Designing a minibinder against an archaeal TFIIS central domain-containing protein

The target, a TFIIS central domain-containing protein from unclassified Candidatus Nanohaloarchaea: MEDDELEKLREEKRKEIEENQESQEEQQKEMEKQVWGKAKQYMTSDAKDRLSNIKAADKRKALRVAQQIARMGETGRISKIDSSQMKNILRSIENEKQESQSDIKFRR

The starting binder, 64 residues long: SFFFFFFNNREELRFELRFAVAILASSGGDSRVIRIARRALESGNKDEYKRAYELAFDALARSQ

The target site is mostly helical. Its nonpolar residues Val65, Ile69, Met72, Ile78, Ile81, Ile89 and Ile93 are accompanied by polar and charged ones, including Arg64, Gln68, Arg71, Arg77, Gln85 and Glu96. The starting binder meets this surface mainly with helices 2 and 4. All structures and binding effects here come from a model, and experiments might show otherwise.

Each mutant is made from, and compared with, the best design so far, called the reference.

1. F19Y+I23F is predicted to be very harmful. In the reference, binder Phe19 on helix 2 lies against target Val65, Gln68, Ile69, Met72 and Ile89, and binder Ile23 against target Ile81 and Ile89. The mutant cannot be placed reliably on the target. An added hydroxyl or a bulkier ring may fit this largely nonpolar surface poorly, but their effects cannot be separated.

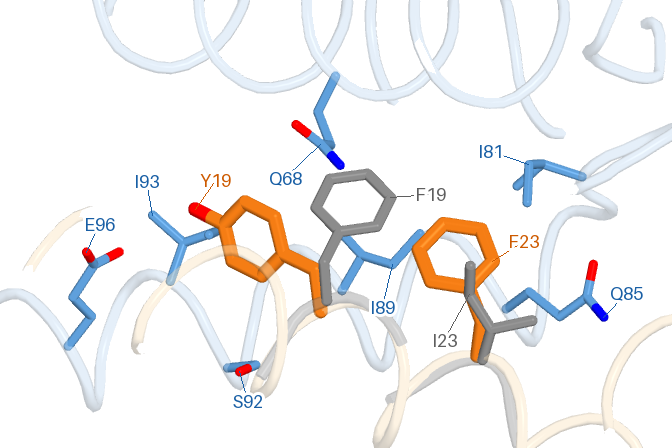
F19Y+I23F laid onto the reference pose, with old side chains gray, new ones orange, and target residues, including Gln68, Ile81 and Ile89, blue. The close-ups each come from a single predicted structure, whose polar contacts are dashed; some don't hold up in repeat predictions, and the text doesn't count them.

2. S26W is predicted to be harmful. Binder Ser26, on helix 2, rests against target Gln85 and Asn88, and with tryptophan no dependable binding arrangement emerges. This polar spot probably lacks room for a large ring.

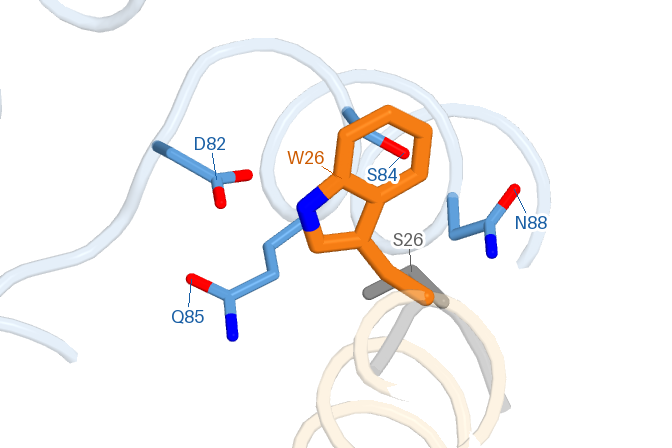
S26W overlaid on the reference pose beside target Asp82, Ser84, Gln85 and Asn88.

3. L60N comes out as harmless in the prediction, with no gain. Binder Leu60, on helix 4, only grazes target Arg77 and Ile78, and asparagine makes no lasting contact, so there seems little to lose in this pose. The starting design remains the reference.

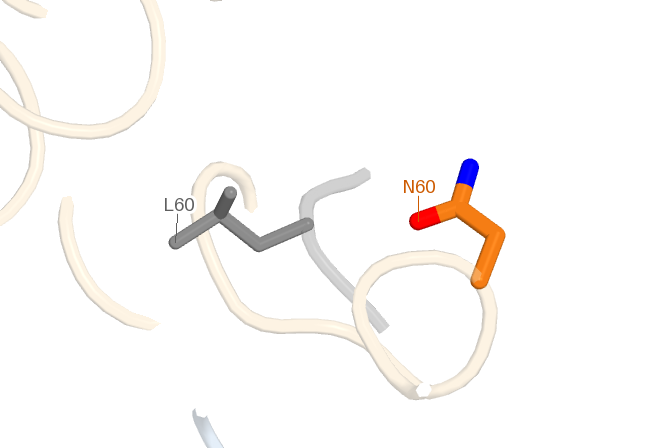
L60N, with the old binder laid onto the new pose and no target residue near enough to draw.

4. E16M+I36E is predicted to be helpful and becomes the reference. On binder helix 2, Glu16 only brushes target Gln68 and Arg71, whereas Met16 packs against Gln68. Position 36, on helix 3, has no stable target contact with either side chain. Elsewhere, binder Arg14 and Ile23 gain packing with target Glu96 and Ile78 respectively, and a backbone hydrogen bond links binder Phe57 to target Arg77, while some packing with target Gln68 and Asn88 is lost. The flexible, uncharged methionine is the likelier contributor, though this pair alone cannot show it.

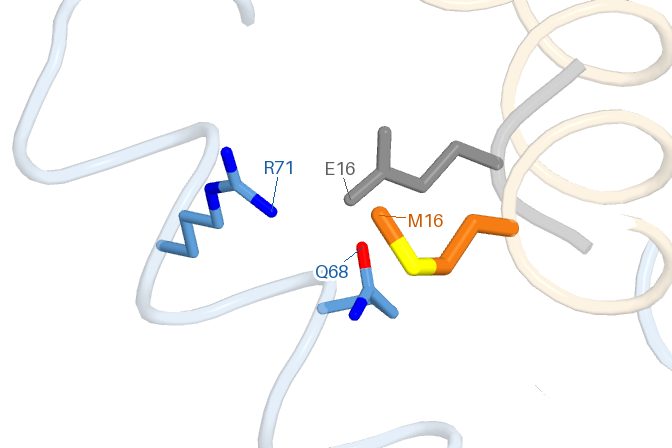
E16M beside target Gln68 and Arg71.

5. For R10P+Y53E, the predicted effect is very harmful. Binder position 10 stays off the target, but proline could disturb helix 2. On helix 4, Tyr53 lightly touches target Gln68, Arg71 and Met72, while Glu53 skims Arg71 and Arg77 without forming a salt bridge. Despite new packing elsewhere, target Arg77 loses its hydrogen bond with binder Phe57 and its salt bridge with binder Asp58. Either replacement could be responsible.

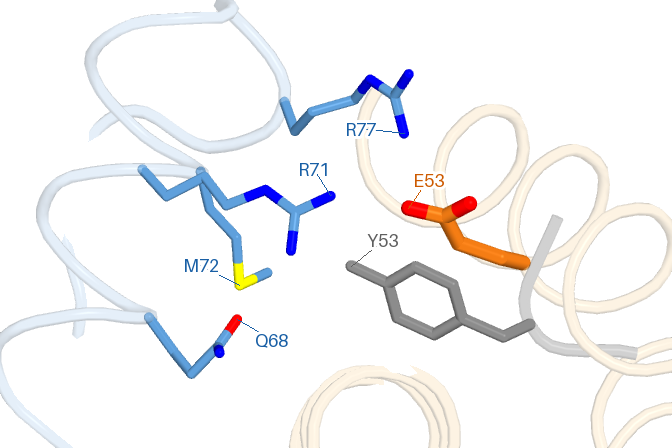
Y53E with target Gln68, Arg71, Met72 and Arg77.

6. R10H+L60I is predicted to be harmless but no better, and is not kept. Binder position 10 again makes no lasting contact. Binder Leu60 now lies against target Met72 and Arg77, and isoleucine preserves both contacts, as suits a nonpolar side chain of the same size.

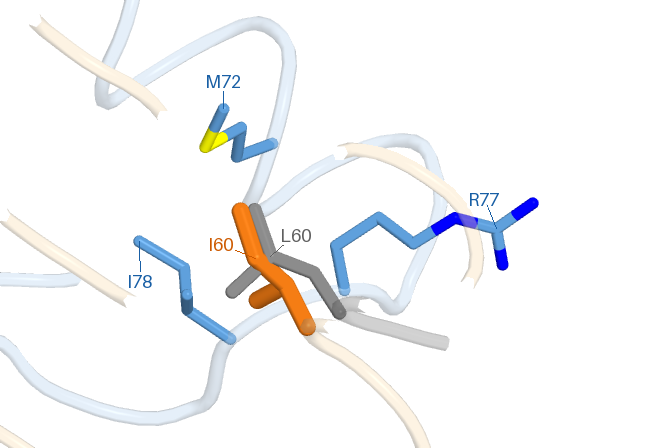
L60I near target Met72, Arg77 and Ile78.

7. The model rates R14E+A20Q, both on helix 2, as harmful. Binder position 14 still packs against target Glu96, but now brings a negative charge close to both Glu96 and Glu99. Binder Gln20 makes fuller contact with target Met72 than alanine does. Charge repulsion is a plausible cause, although it is not tested alone.

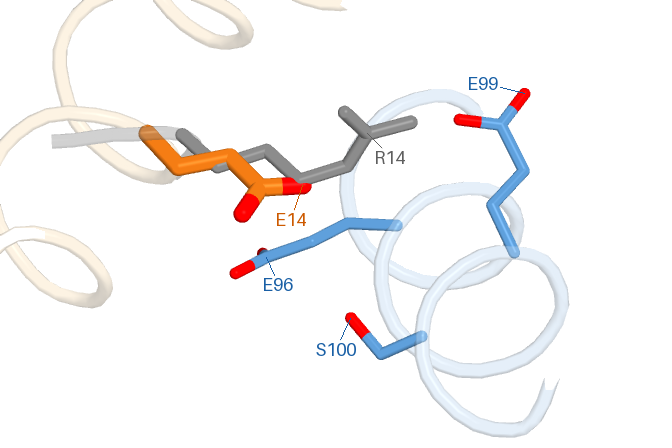
R14E with target Glu96, Glu99 and Ser100.

8. F4M+F7W is computed to be harmless, without benefit. Binder position 4 lies in helix 1 and position 7 in the following loop. Neither holds a target contact before or after, which may explain the tolerance.

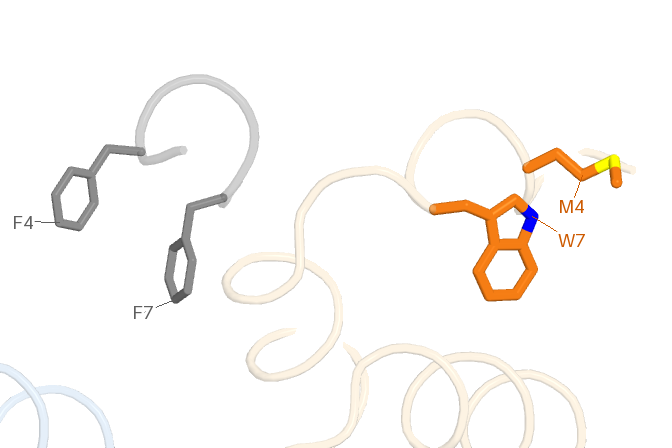
F4M+F7W, with the old binder overlaid on the new pose and no target residue within drawing range.

9. F7L+E12S is also predicted to be harmless, and the reference stays. Binder position 7 remains off the interface, and position 12, on helix 2, only grazes target Arg64 as either glutamate or serine. The opposite charges of that glutamate and arginine apparently contribute little.

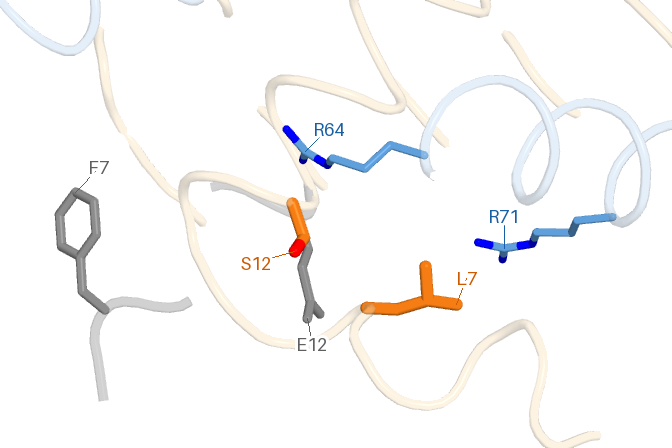
F7L+E12S near target Arg64 and Arg71, with the old binder laid onto the new pose.

10. F15L is very harmful in the prediction. Binder Phe15, on helix 2, spans target Arg64, Val65 and Ile93. Leucine keeps Ile93 and reaches Gln68, but gives up Arg64 and Val65. Helix 4 also loses packing with target Met72 and the hydrogen bond between binder Phe57 and target Arg77. Nonpolar character alone seems insufficient, and the broad ring may help seat the whole binder.

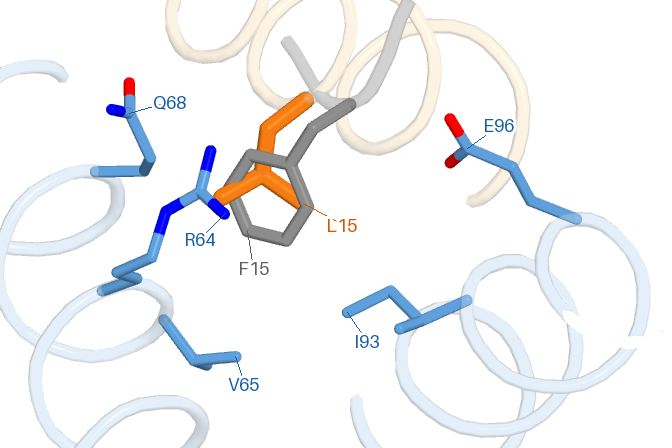
F15L among target Arg64, Val65, Gln68, Ile93 and Glu96.

11. A22L+Y53W is predicted to be harmless, with no advantage to carry forward. Binder Ala22, on helix 2, contacts target Ile89, and leucine adds Asn88. Binder Trp53 settles against target Arg71, which tyrosine only brushes. Further contacts appear elsewhere, though binder Ile23 loses target Ile78. Extra contact does not necessarily improve predicted binding.

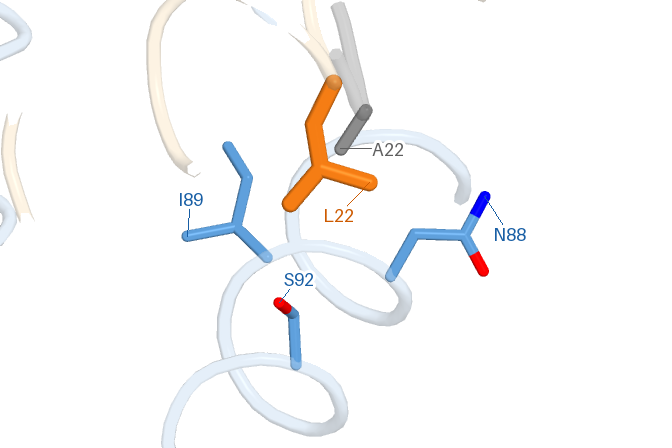
A22L beside target Asn88, Ile89 and Ser92.

12. With L60Y, the predicted effect is harmful. Binder Leu60 rests on target Met72 and Arg77, whereas tyrosine lies against Ile78 and the pose shifts. Binder Ile23 loses its contact with that isoleucine, and binder Phe57 its hydrogen bond with target Arg77. Since isoleucine is tolerated at position 60, as is asparagine in the starting design, the ring's bulk is the likely problem.

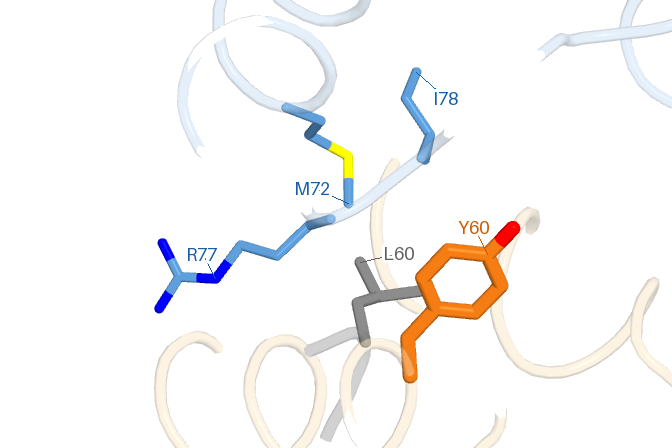
L60Y with target Met72, Arg77 and Ile78.

13. R18K is predicted to be helpful, giving a new reference. Binder Arg18, on helix 2, packs against target Glu96 but forms its salt bridge with Glu99. Lysine moves the salt bridge to Glu96 and packs against both that residue and target Ser92. The shorter side chain appears to place the same positive charge more favorably.

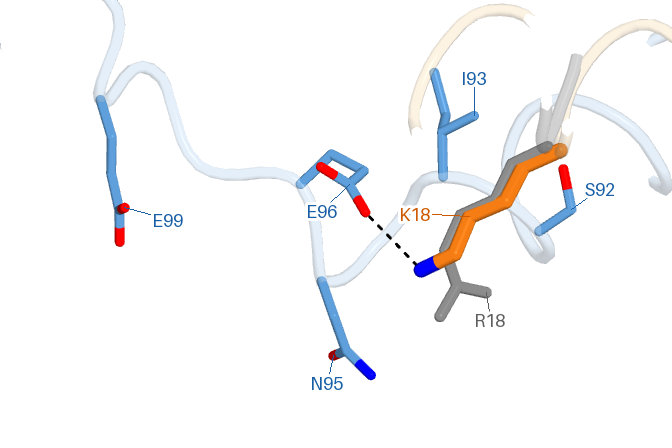
R18K near target Ser92, Glu96 and Glu99.

14. F4Y+E11S is helpful according to the model, and both replacements join the reference. Binder position 4 has no lasting target contact with either ring. Position 11, on helix 2, only skims target Arg64 and Glu96 before and after. The contacts do not explain this gain.

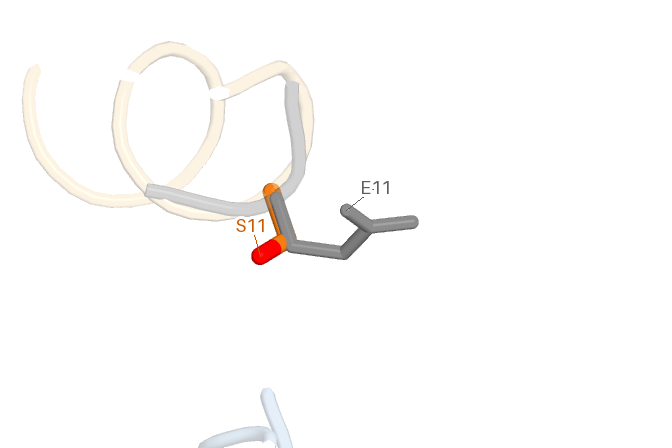
E11S, with no target residue close enough to show.

15. A22G+E42R is predicted to be harmful. Binder Ala22 packs against target Ile89, while glycine makes only glancing contact there. Position 42, on helix 3, stays off the target, and binder Ser26 trades its hydrogen bond to target Gln85 for packing. Glycine removes a methyl group and tends to loosen helices, which would fit the tolerance of leucine here, but E42R may also contribute.

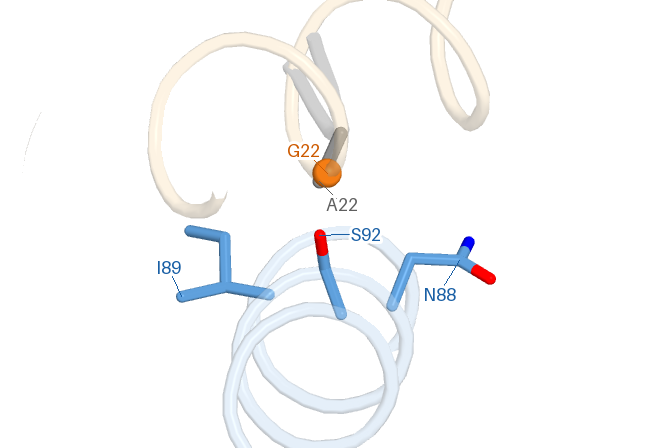
A22G beside target Asn88, Ile89 and Ser92.

16. The prediction marks F15K as very harmful. Binder Phe15 now contacts target Arg64, Val65, Gln68, Ile93 and Glu96. Lysine retains only the Glu96 packing and puts a positive charge near Arg64. New salt bridges from binder Arg14 and Lys18 to target Glu99 do not compensate. As with leucine, losing the ring is the likely cost, perhaps compounded here by repulsion.

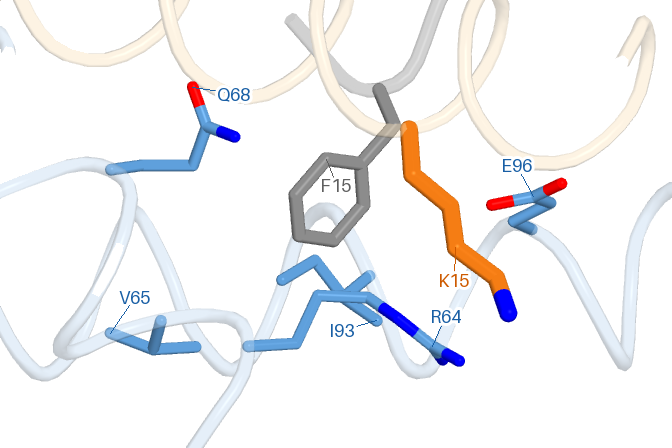
F15K among target Arg64, Val65, Gln68, Ile93 and Glu96.

17. S26A is predicted to be harmful. Binder Ser26 forms a hydrogen bond with target Gln85, while alanine, lacking the hydroxyl, scarcely reaches Gln85 or Asn88. Together with S26W, this suggests that the position suits a side chain both small and polar.

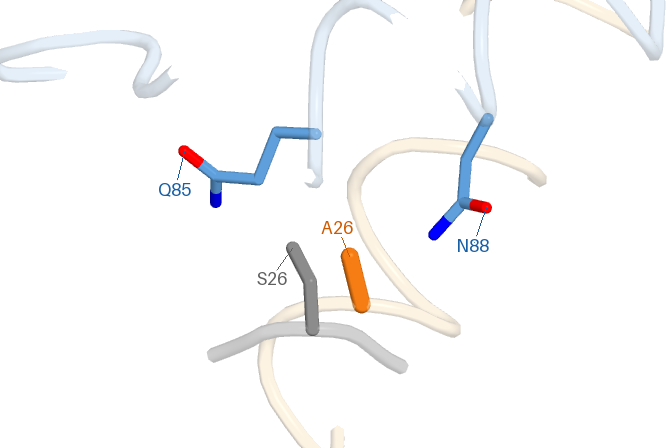
S26A with target Gln85 and Asn88.

18. M16E, which restores the starting residue, is computed to be harmful. Binder Met16 only brushes target Gln68 and Arg71 in this reference, while glutamate packs against Gln68 and forms a salt bridge with Arg71. These local contacts do not explain the result, although binder Ser26 does lose its hydrogen bond to target Gln85. The reversal supports a role for methionine in the gain from E16M+I36E.

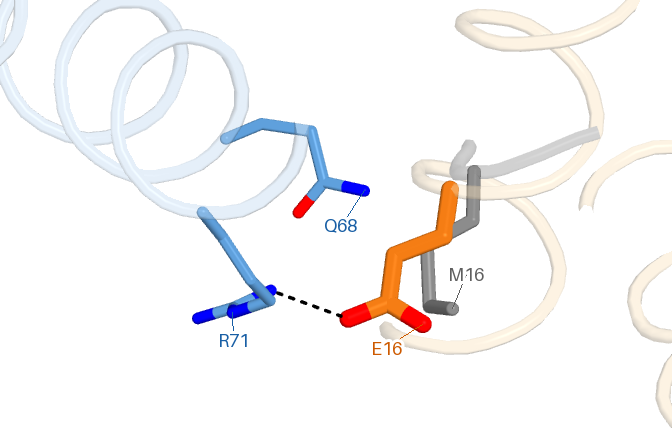
M16E beside target Gln68 and Arg71.

19. S26A+R62A is predicted to be very harmful. Binder position 26 again loses its hydrogen bond to target Gln85, and position 62, on helix 4, has no stable target contact in either form. The pair fares worse than S26A alone, implicating R62A in this background. Its contacts offer no reason, so the effect may be indirect.

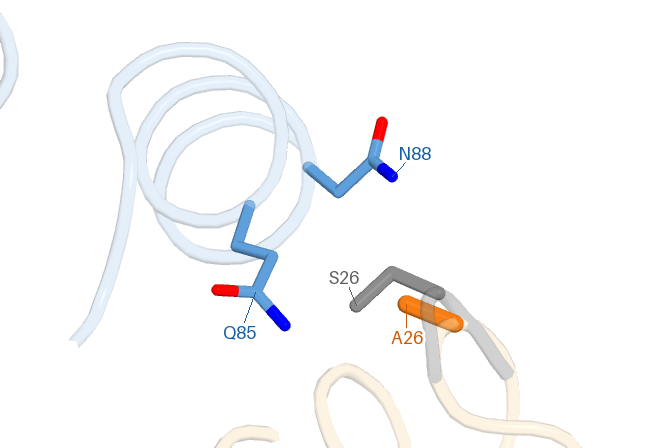
The S26A replacement of this pair, near target Gln85 and Asn88.

The best design overall is mutant 14, which carries F4Y+E11S+E16M+R18K+I36E. It is predicted to be far better than the start, and its interface is modelled with confidence.

Its sequence: SFFYFFFNNRSELRFMLKFAVAILASSGGDSRVIREARRALESGNKDEYKRAYELAFDALARSQ

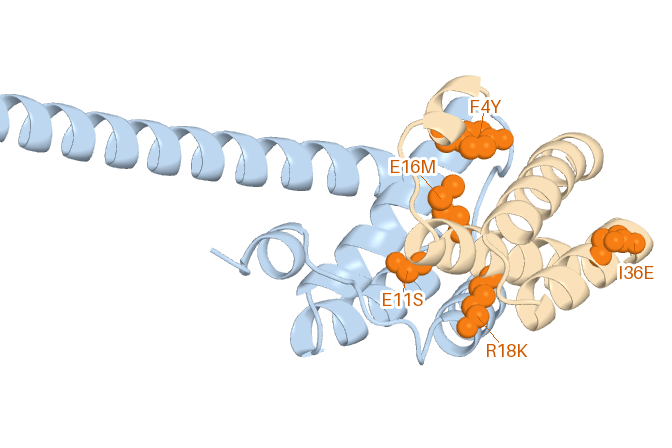
The whole final complex, with the target pale blue, the binder pale orange, and side chains that differ from the start as orange spheres.

For this target, the predictions favor a nonpolar face on binder helix 2. Phe15 covers target Arg64, Val65 and Ile93, and neither leucine nor lysine substitutes for it. Binder Phe19 and Ile23 cover the surface around target Met72, Ile81 and Ile89, with alanine or leucine at binder position 22.

Around this face, the predictions favor positive side chains at binder positions 14 and 18 toward target Glu96, with lysine preferred at 18. They also favor serine at binder position 26, for its hydrogen bond to target Gln85, and methionine over glutamate at 16. Binder Phe57, Asp58, Leu60, Ala61 and Gln64 hold the target loop around Arg77, with leucine or isoleucine suiting position 60.

The changes to avoid, by these predictions, are losing the ring at binder position 15, losing the hydroxyl at 26, and adding large rings at 26 or 60. Paired replacements also caution, less specifically, against enlarging 19 and 23 together, proline or glycine in helix 2, glutamate at 14 or 53, and removing binder Arg62.